# Designing a minibinder for nitrogen regulatory protein P-II

The target is nitrogen regulatory protein P-II from Hyphomicrobiales.

Target sequence: MSDPDPVDLERIKVEILLDSPLVRRVEEAAERHGLTGWTVLPTLSGSGRSGRWRDDQVTGAASKVLFTTVCNREKAEAFTRELSPVLEAYGSVLLKSKVEVVRPGKF

Starting binder: GKGELYIKEKLSEDLTGTFKFELEKEKNGYTFTATAVFNYKGKEYKLTRTQPINVKNGLMEYLKIAIEYHKEQLKERLKAKIEAEENQ

Modelled complex:
Amino acid sequence: MSDPDPVDLERIKVEILLDSPLVRRVEEAAERHGLTGWTVLPTLSGSGRSGRWRDDQVTGAASKVLFTTVCNREKAEAFTRELSPVLEAYGSVLLKSKVEVVRPGKF
Amino acid sequence: GKGELYIKEKLSEDLTGTFKFELEKEKNGYTFTATAVFNYKGKEYKLTRTQPINVKNGLMEYLKIAIEYHKEQLKERLKAKIEAEENQ
């Protein structure tokens, strides 16, 4: 009758800022690692080491996007390990953070 | 350096044209430009997209990915633009 251990509610949020053409590669990797869901968000603009970027309002597909998912630590580690060569080669930014989930059975 | 690639394509009986892909080396990486010039029922449609690329290795593999991606995006935009004009 004890409260759930806070670690049981802990998951890893993986955020990847990447060039739009790479999204399919990341989604395919997510499927291979059994991730149950993710979101791809368009970005309006930003600034980085190689300069600024902006959403291409004519075509809408030249920008960087943010891929985000929440999963357990084991999956997050395996998923990001597979993506490491792609991310290093193509200048993507990957962040991992600890999060507490409200509905642990979904993640 | 600068590289160019042209691909002719027929997207439907009434929609034909070419894709042009360009890669130009910059001080801080590359500029990738994809251009579609297509004709639909006698009217020309032109769309252009530019993407900066900062690749440390594997440039040719990245270009194959970018070409396929931008080609598909340009095709979708062309079809949407034509449909919008026909509904006016």
């Amino acid at each position: 009758m004890s409260d759930p251990d806070p670690v049981d509610l802990e998951r890893i949020k993986v955020e990847i800022l990447l060039d739009s053409p790479l999204v399919r590669r990341v989604e395919e990797a997510a499927e291979r690692h059994g991730l149950t869901g993710w979101t791809v968000l368009p970005t309006l603009s930003g600034s980085g080491r190689s300069g600024r970027w902006r959403d291409d309002q004519v075509t809408g597909a030249a920008s960087k996007v943010l891929f985000t998912t929440v999963c357990n630590r084991e999956k997050a580690e395996a998923f990001t390990r597979e993506l490491s060569p792609v991310l290093e080669a193509y200048g993507s930014v990957l962040l991992k953070s600890k999060v507490e989930v409200v509905r642990p059975g979904k993640f | 350096g600068k590289g160019e690639l042209y691909i002719k394509e027929k997207l439907s009986e009434d929609l034909t044209g070419t894709f042009k892909f360009e890669l130009e080396k910059e001080k801080n990486g590359y500029t990738f430009t994809a251009t579609a010039v297509f004709n639909y029922k006698g009217k020309e449609y032109k769309l252009t997209r530019t993407q900066p690329i900062n690749v440390k290795n594997g440039l040719m593999e990245y270009l194959k990915i970018a070409i396929e991606y931008h080609k598909e995006q340009l095709k979708e935009r062309l079809k949407a633009k034509i449909e919008a004009e026909e509904n006016q």

Every complex here is a computed model, and every binding outcome is a prediction drawn from it, not a measurement.

## The binder's helix and fourth strand

Round 1. What does Tyr62Arg do in the binder's helix?

Result: A large predicted loss. In the parent, the best design so far, Tyr62 hydrogen-bonds to target Asp19 and rests against Leu22 and Tyr90. Arginine might pair with the aspartate, but probably cannot replace the ring's packing, and no reliable complex emerges.

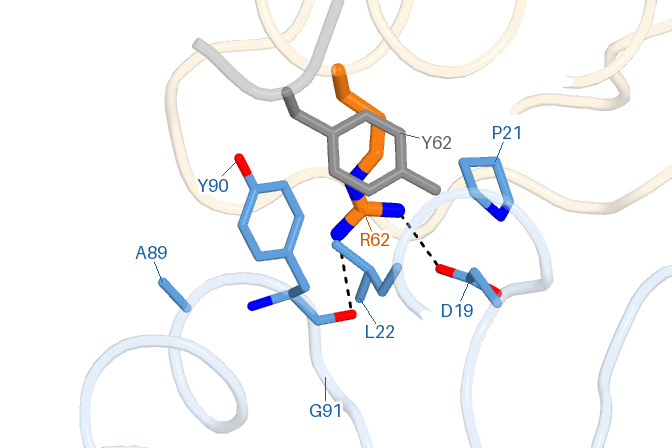
Tyr62Arg, with the old side chain gray, the new one orange, and target residues including Asp19, Leu22 and Tyr90 blue. Only one of the repeated predictions is pictured each time, with dashes for its possible hydrogen bonds; the text goes by what most predictions agree on, which may be fewer bonds.

Round 2. What about Arg49Lys + Tyr62Arg, which adds a replacement in the fourth strand?

Result: Predicted affinity is far lower. The parent's Arg49 lies against target Thr59 and Ala61, but the variant's placement is uncertain. Tyr62Arg alone could account for the loss.

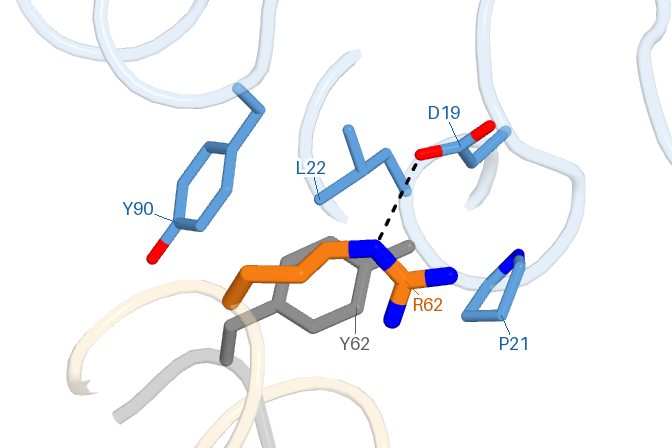
Tyr62Arg beside target Asp19, Leu22 and Tyr90.

Round 3. How does Thr48Tyr fare on that strand?

Result: Predicted binding is essentially unchanged, so the parent stays. Threonine only grazes target Asp56 and Thr59, whereas tyrosine reaches Val58. Binder Arg77 loses its hydrogen bond to the target's Thr59 backbone, perhaps offsetting the added packing.

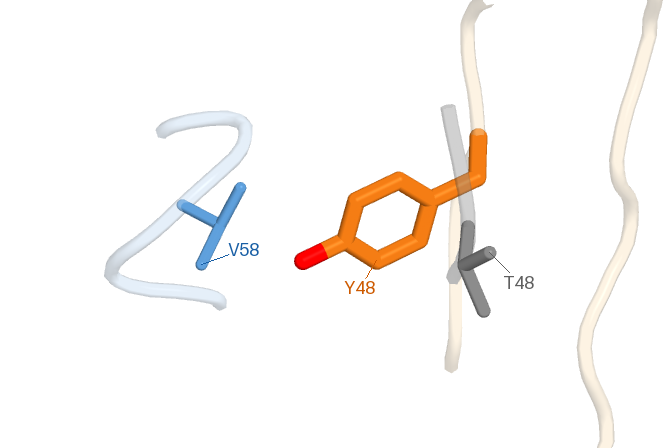
Thr48Tyr beside target Val58.

Round 4. What follows from Tyr62Leu + Arg77Lys, both in the helix?

Result: The pair is predicted to diminish binding, and no clear binding mode appears. Leucine lacks the hydroxyl for target Asp19, while lysine may not reproduce arginine's hydrogen bonds to the target backbone at Val58 and Thr59.

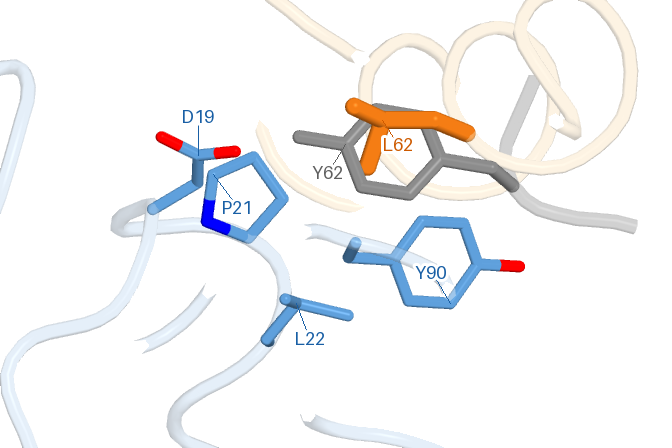
Tyr62Leu near target Asp19, Leu22 and Tyr90.

## In and around the binder's strand-to-helix loop

Round 5. What happens with Asn54Tyr + Tyr69Trp, in the loop and helix respectively?

Result: A predicted gain, making this the parent. Asn54 hydrogen-bonds to target Ser50; tyrosine instead bonds to target Arg49 and nestles against it and Gly91. Trp69 keeps the contacts with target Ser20 and Pro21 and adds Ala61. Nearby, binder Gln51 shifts from target Pro21 to Ser63. Both larger side chains plausibly bury more surface, though their contributions cannot be separated here.

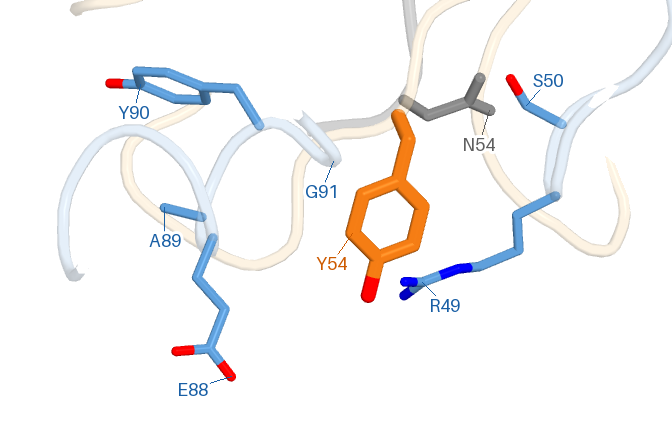
Asn54Tyr among target Arg49, Ser50 and Gly91.

Round 6. How does the loop respond to Tyr54Met?

Result: Predicted affinity falls sharply. Methionine touches target Ser50 and gives up the tyrosine's contacts with Arg49 and Gly91. The binder's own Arg49 also lets go of target Ala61. A ring with a hydroxyl seems to suit this spot better than a flexible, nonpolar chain.

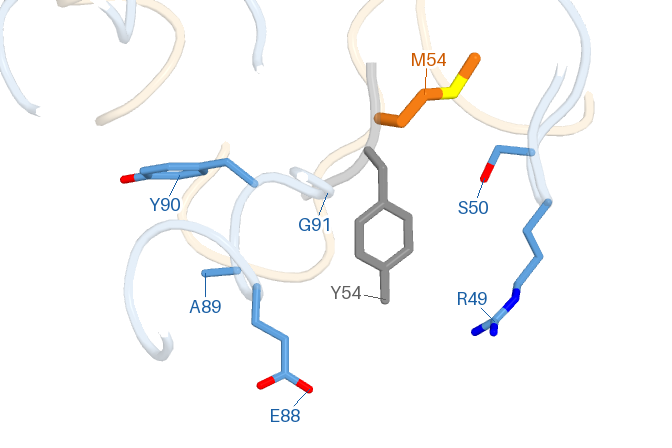
Tyr54Met among target Arg49, Ser50 and Gly91.

Round 7. What about Pro52Met, in the strand just before the loop?

Result: A large predicted loss, with no dependable docking. Pro52 sits against target Ser50 and Trp53. Proline restrains the backbone and often stacks well on aromatic rings, so methionine may sacrifice both shape and fit.

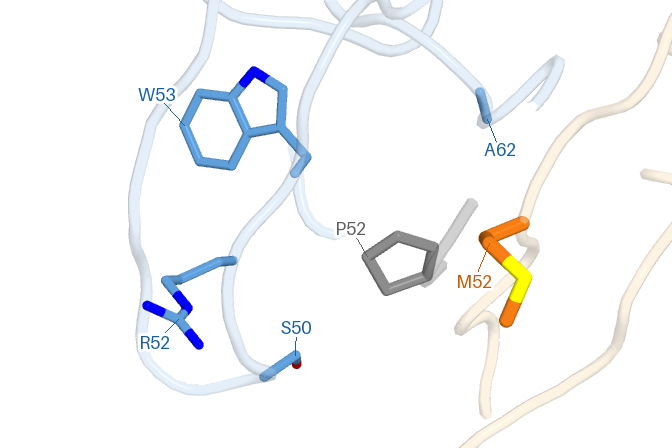
Pro52Met near target Ser50 and Trp53.

Round 8. How does Pro52Ile + Arg77Leu compare with the parent?

Result: Its predicted affinity is much lower, and its position on the target is unresolved. The pair removes both the proline facing target Trp53 and the side-chain donors for the target backbone at Val58 and Thr59. Either could be responsible.

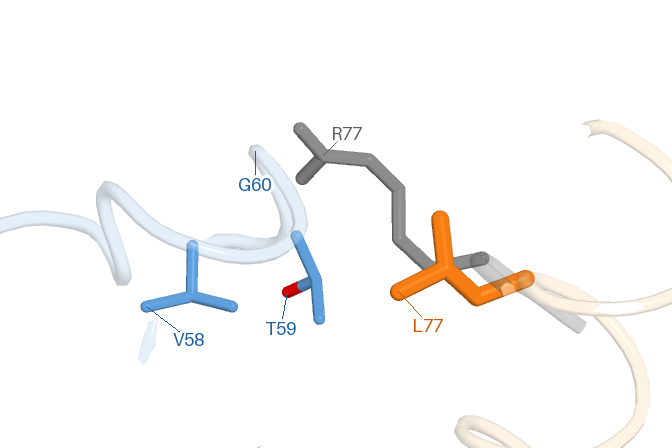
Arg77Leu beside target Val58 and Thr59.

Round 9. What comes of Tyr54Pro + Trp69Asp?

Result: These replacements are predicted to diminish binding greatly, leaving no convincing complex. Proline cannot supply tyrosine's hydrogen bond to target Arg49, and a small, charged aspartate seems ill suited to covering target Ser20, Pro21 and Ala61.

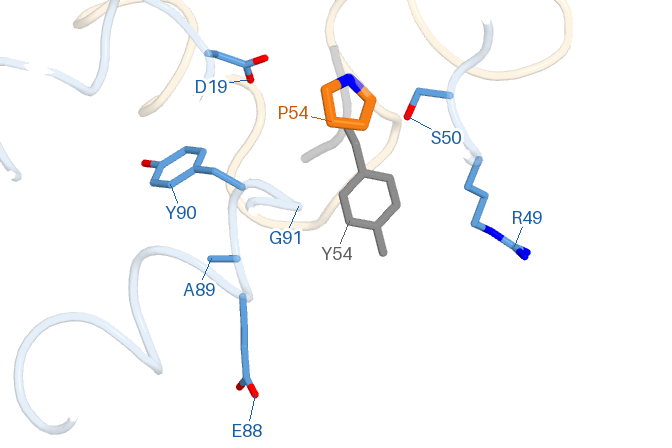
Tyr54Pro near target Arg49, Ser50 and Gly91.

## The helix face and its neighbors

Round 10. What does Ile65Leu + Arg77Ile do in the helix?

Result: A steep predicted loss, with the binder's placement uncertain. The parent's Ile65 fits against target Pro21, Leu22 and Arg25. Leucine's different branching could disturb that fit, but losing the hydrogen bonds from binder position 77 is also a plausible cause.

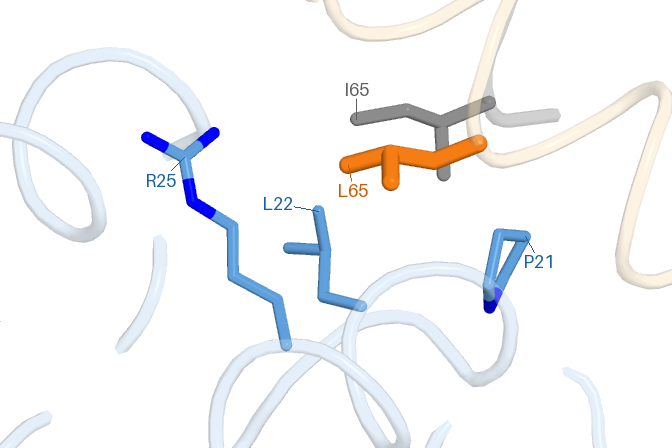
Ile65Leu facing target Pro21, Leu22 and Arg25.

Round 11. How does Tyr62Leu fare alone?

Result: Predicted affinity is far lower, and no trustworthy arrangement emerges. Hydrophobicity alone apparently cannot stand in for tyrosine, which both hydrogen-bonds to target Asp19 and covers Leu22 and Tyr90.

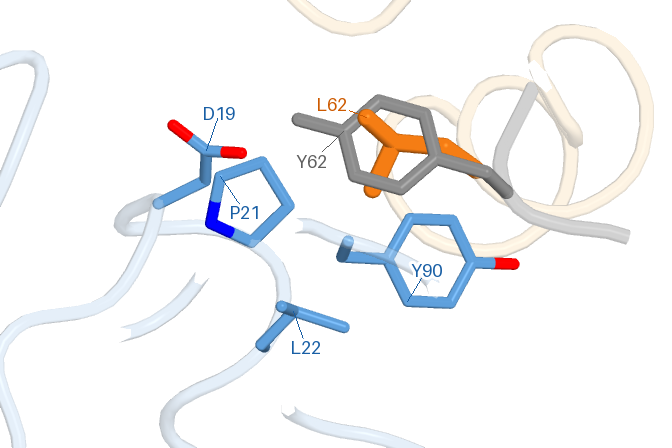
Tyr62Leu facing target Asp19, Leu22 and Tyr90.

Round 12. What about Pro52Ile + Asn57Gln + Tyr62Phe + Ile65Asn, spanning strand, loop and helix?

Result: A large predicted loss, without a well-defined complex. Phenylalanine drops the hydroxyl for target Asp19, asparagine brings polarity to target Pro21 and Leu22, and the proline against Trp53 is gone. Binder Asn57 only brushes target Ala89 and Tyr90. No single replacement can be blamed.

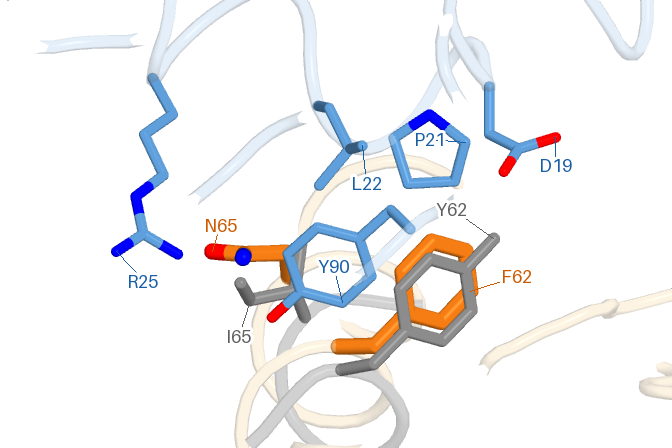
Tyr62Phe + Ile65Asn near target Asp19, Pro21, Leu22 and Tyr90.

Round 13. What does the charge reversal Arg77Glu do?

Result: It is predicted to diminish binding severely, and the binder cannot be placed reliably. Arginine donates hydrogen bonds to the target backbone at Val58 and Thr59. Charged glutamate cannot, which may explain the loss.

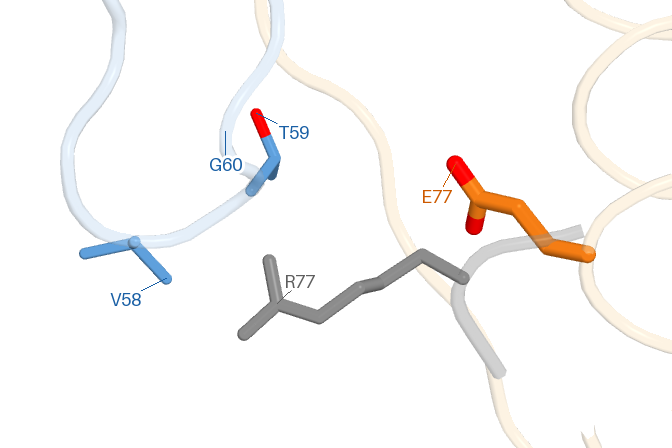
Arg77Glu beside target Val58 and Thr59.

## Along the fourth strand and beyond

Round 14. How does Asn28Asp + Pro52Lys fare?

Result: Predicted affinity drops steeply, with no clear binding mode. Binder Asn28, in another loop, merely skims target Arg49 and Ser50. Losing proline's fit against target Trp53 would be consistent with round 7, although either new charge could contribute.

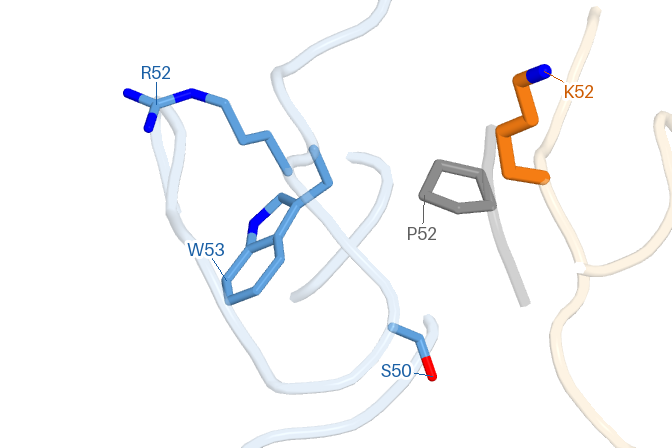
Pro52Lys near target Ser50, Arg52 and Trp53.

Round 15. What happens when Arg49Asp + Arg77His replaces arginines in both strand and helix?

Result: The pair is predicted to boost binding and is carried forward. In the parent, Arg49 hydrogen-bonds to target Thr59 and the backbone of Ala61 and Ala62. Aspartate instead meets target Gln57 and Val58, bonding to the latter's backbone. His77 retains the bond to Val58's backbone and the packing against Thr59, which binder Gln73 and Leu74 now touch too. The shorter side chains may together let this target loop settle closer.

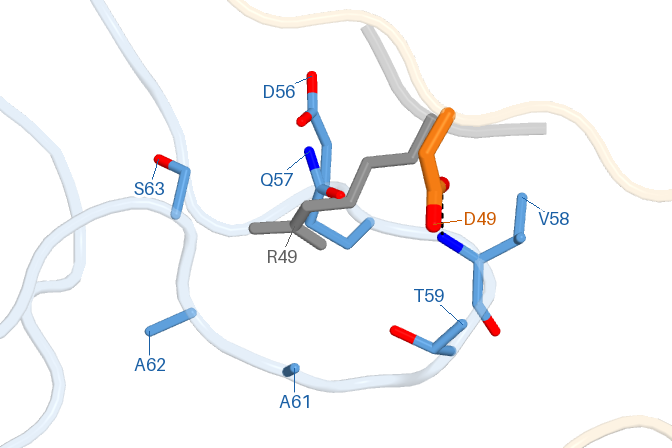
Arg49Asp along target Gln57, Val58, Thr59 and Ala61.

Round 16. What follows from Asp49Ser + Lys56Tyr + Glu61Phe + Trp69Phe?

Result: A large predicted loss, and the complex becomes uncertain. The helix gives up Glu61, whose salt bridge reaches target Arg25, while the side chains facing target Val58 and Pro21 shrink. The binder loop's Lys56 bonds to target Ala89 backbone to backbone, which tyrosine could in principle preserve. The individual effects remain unknown.

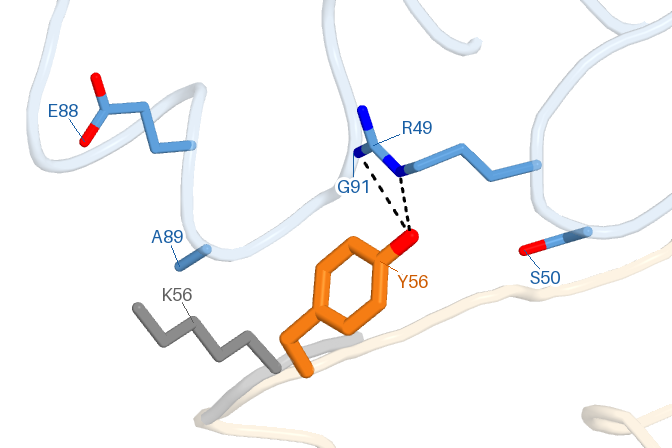
Lys56Tyr near target Glu88 and Ala89.

Round 17. What about Ile7Gln + Val37Thr + Gln51Arg + Glu76Lys, across three strands and the helix?

Result: Predicted affinity is higher, and all four enter the parent. Where Gln51 touches only target Ser63, arginine adds packing against Pro21 and a salt bridge to Asp19. Binder Asp49 also gains a hydrogen bond to target Thr59. The other three positions make no lasting target contact before or after, so the new charge pair is a plausible explanation, but it is not tested alone.

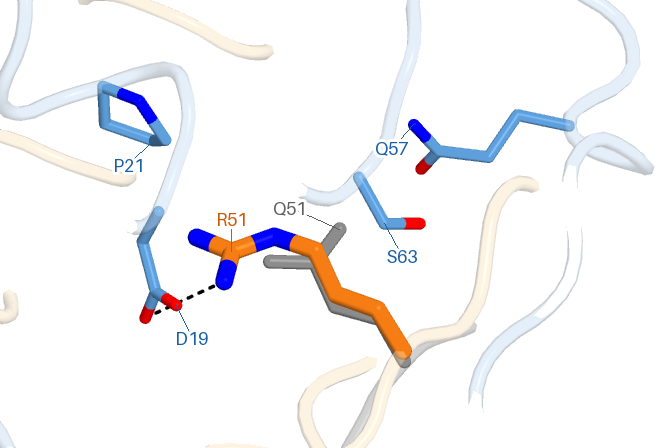
Gln51Arg among target Asp19, Pro21 and Ser63.

Round 18. What does Leu47Phe do on the fourth strand?

Result: A predicted gain, and the replacement is kept. Leucine hardly reaches target Val58, whereas phenylalanine rests against it, probably shielding more of that nonpolar side chain from water.

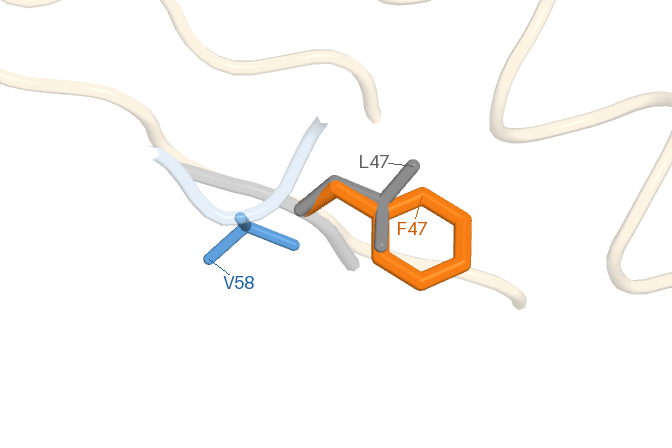
Leu47Phe beside target Val58.

## The whole interface

The best design carries Ile7Gln + Val37Thr + Leu47Phe + Arg49Asp + Gln51Arg + Asn54Tyr + Tyr69Trp + Glu76Lys + Arg77His, and its predicted affinity is far higher than the starting binder's.

Final binder: GKGELYQKEKLSEDLTGTFKFELEKEKNGYTFTATATFNYKGKEYKFTDTRPIYVKNGLMEYLKIAIEWHKEQLKKHLKAKIEAEENQ

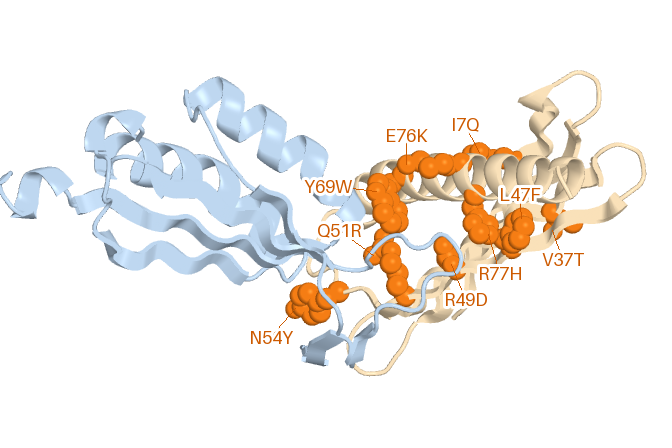
The final complex, with the target pale blue, the binder pale orange, and side chains that differ from the start as orange spheres.

Around target Asp19, Pro21 and Leu22, the predictions favor nonpolar packing combined with polar partners for the aspartate: the binder's Tyr62, hydrophobic Ile65, broad Trp69 and positive Arg51. They also favor proline at binder position 52, against target Trp53, and a hydrogen-bonding aromatic at 54, against target Arg49.

The target's loop from Gln57 to Thr59 appears to prefer a nonpolar ring at binder position 47, a short hydrogen-bond acceptor at 49 and a donor such as histidine at 77. Several of these preferences rest on combined replacements.

The clearest things to avoid, each a large predicted loss on its own, are arginine or leucine at binder position 62, methionine at 52 or 54, and glutamate at 77.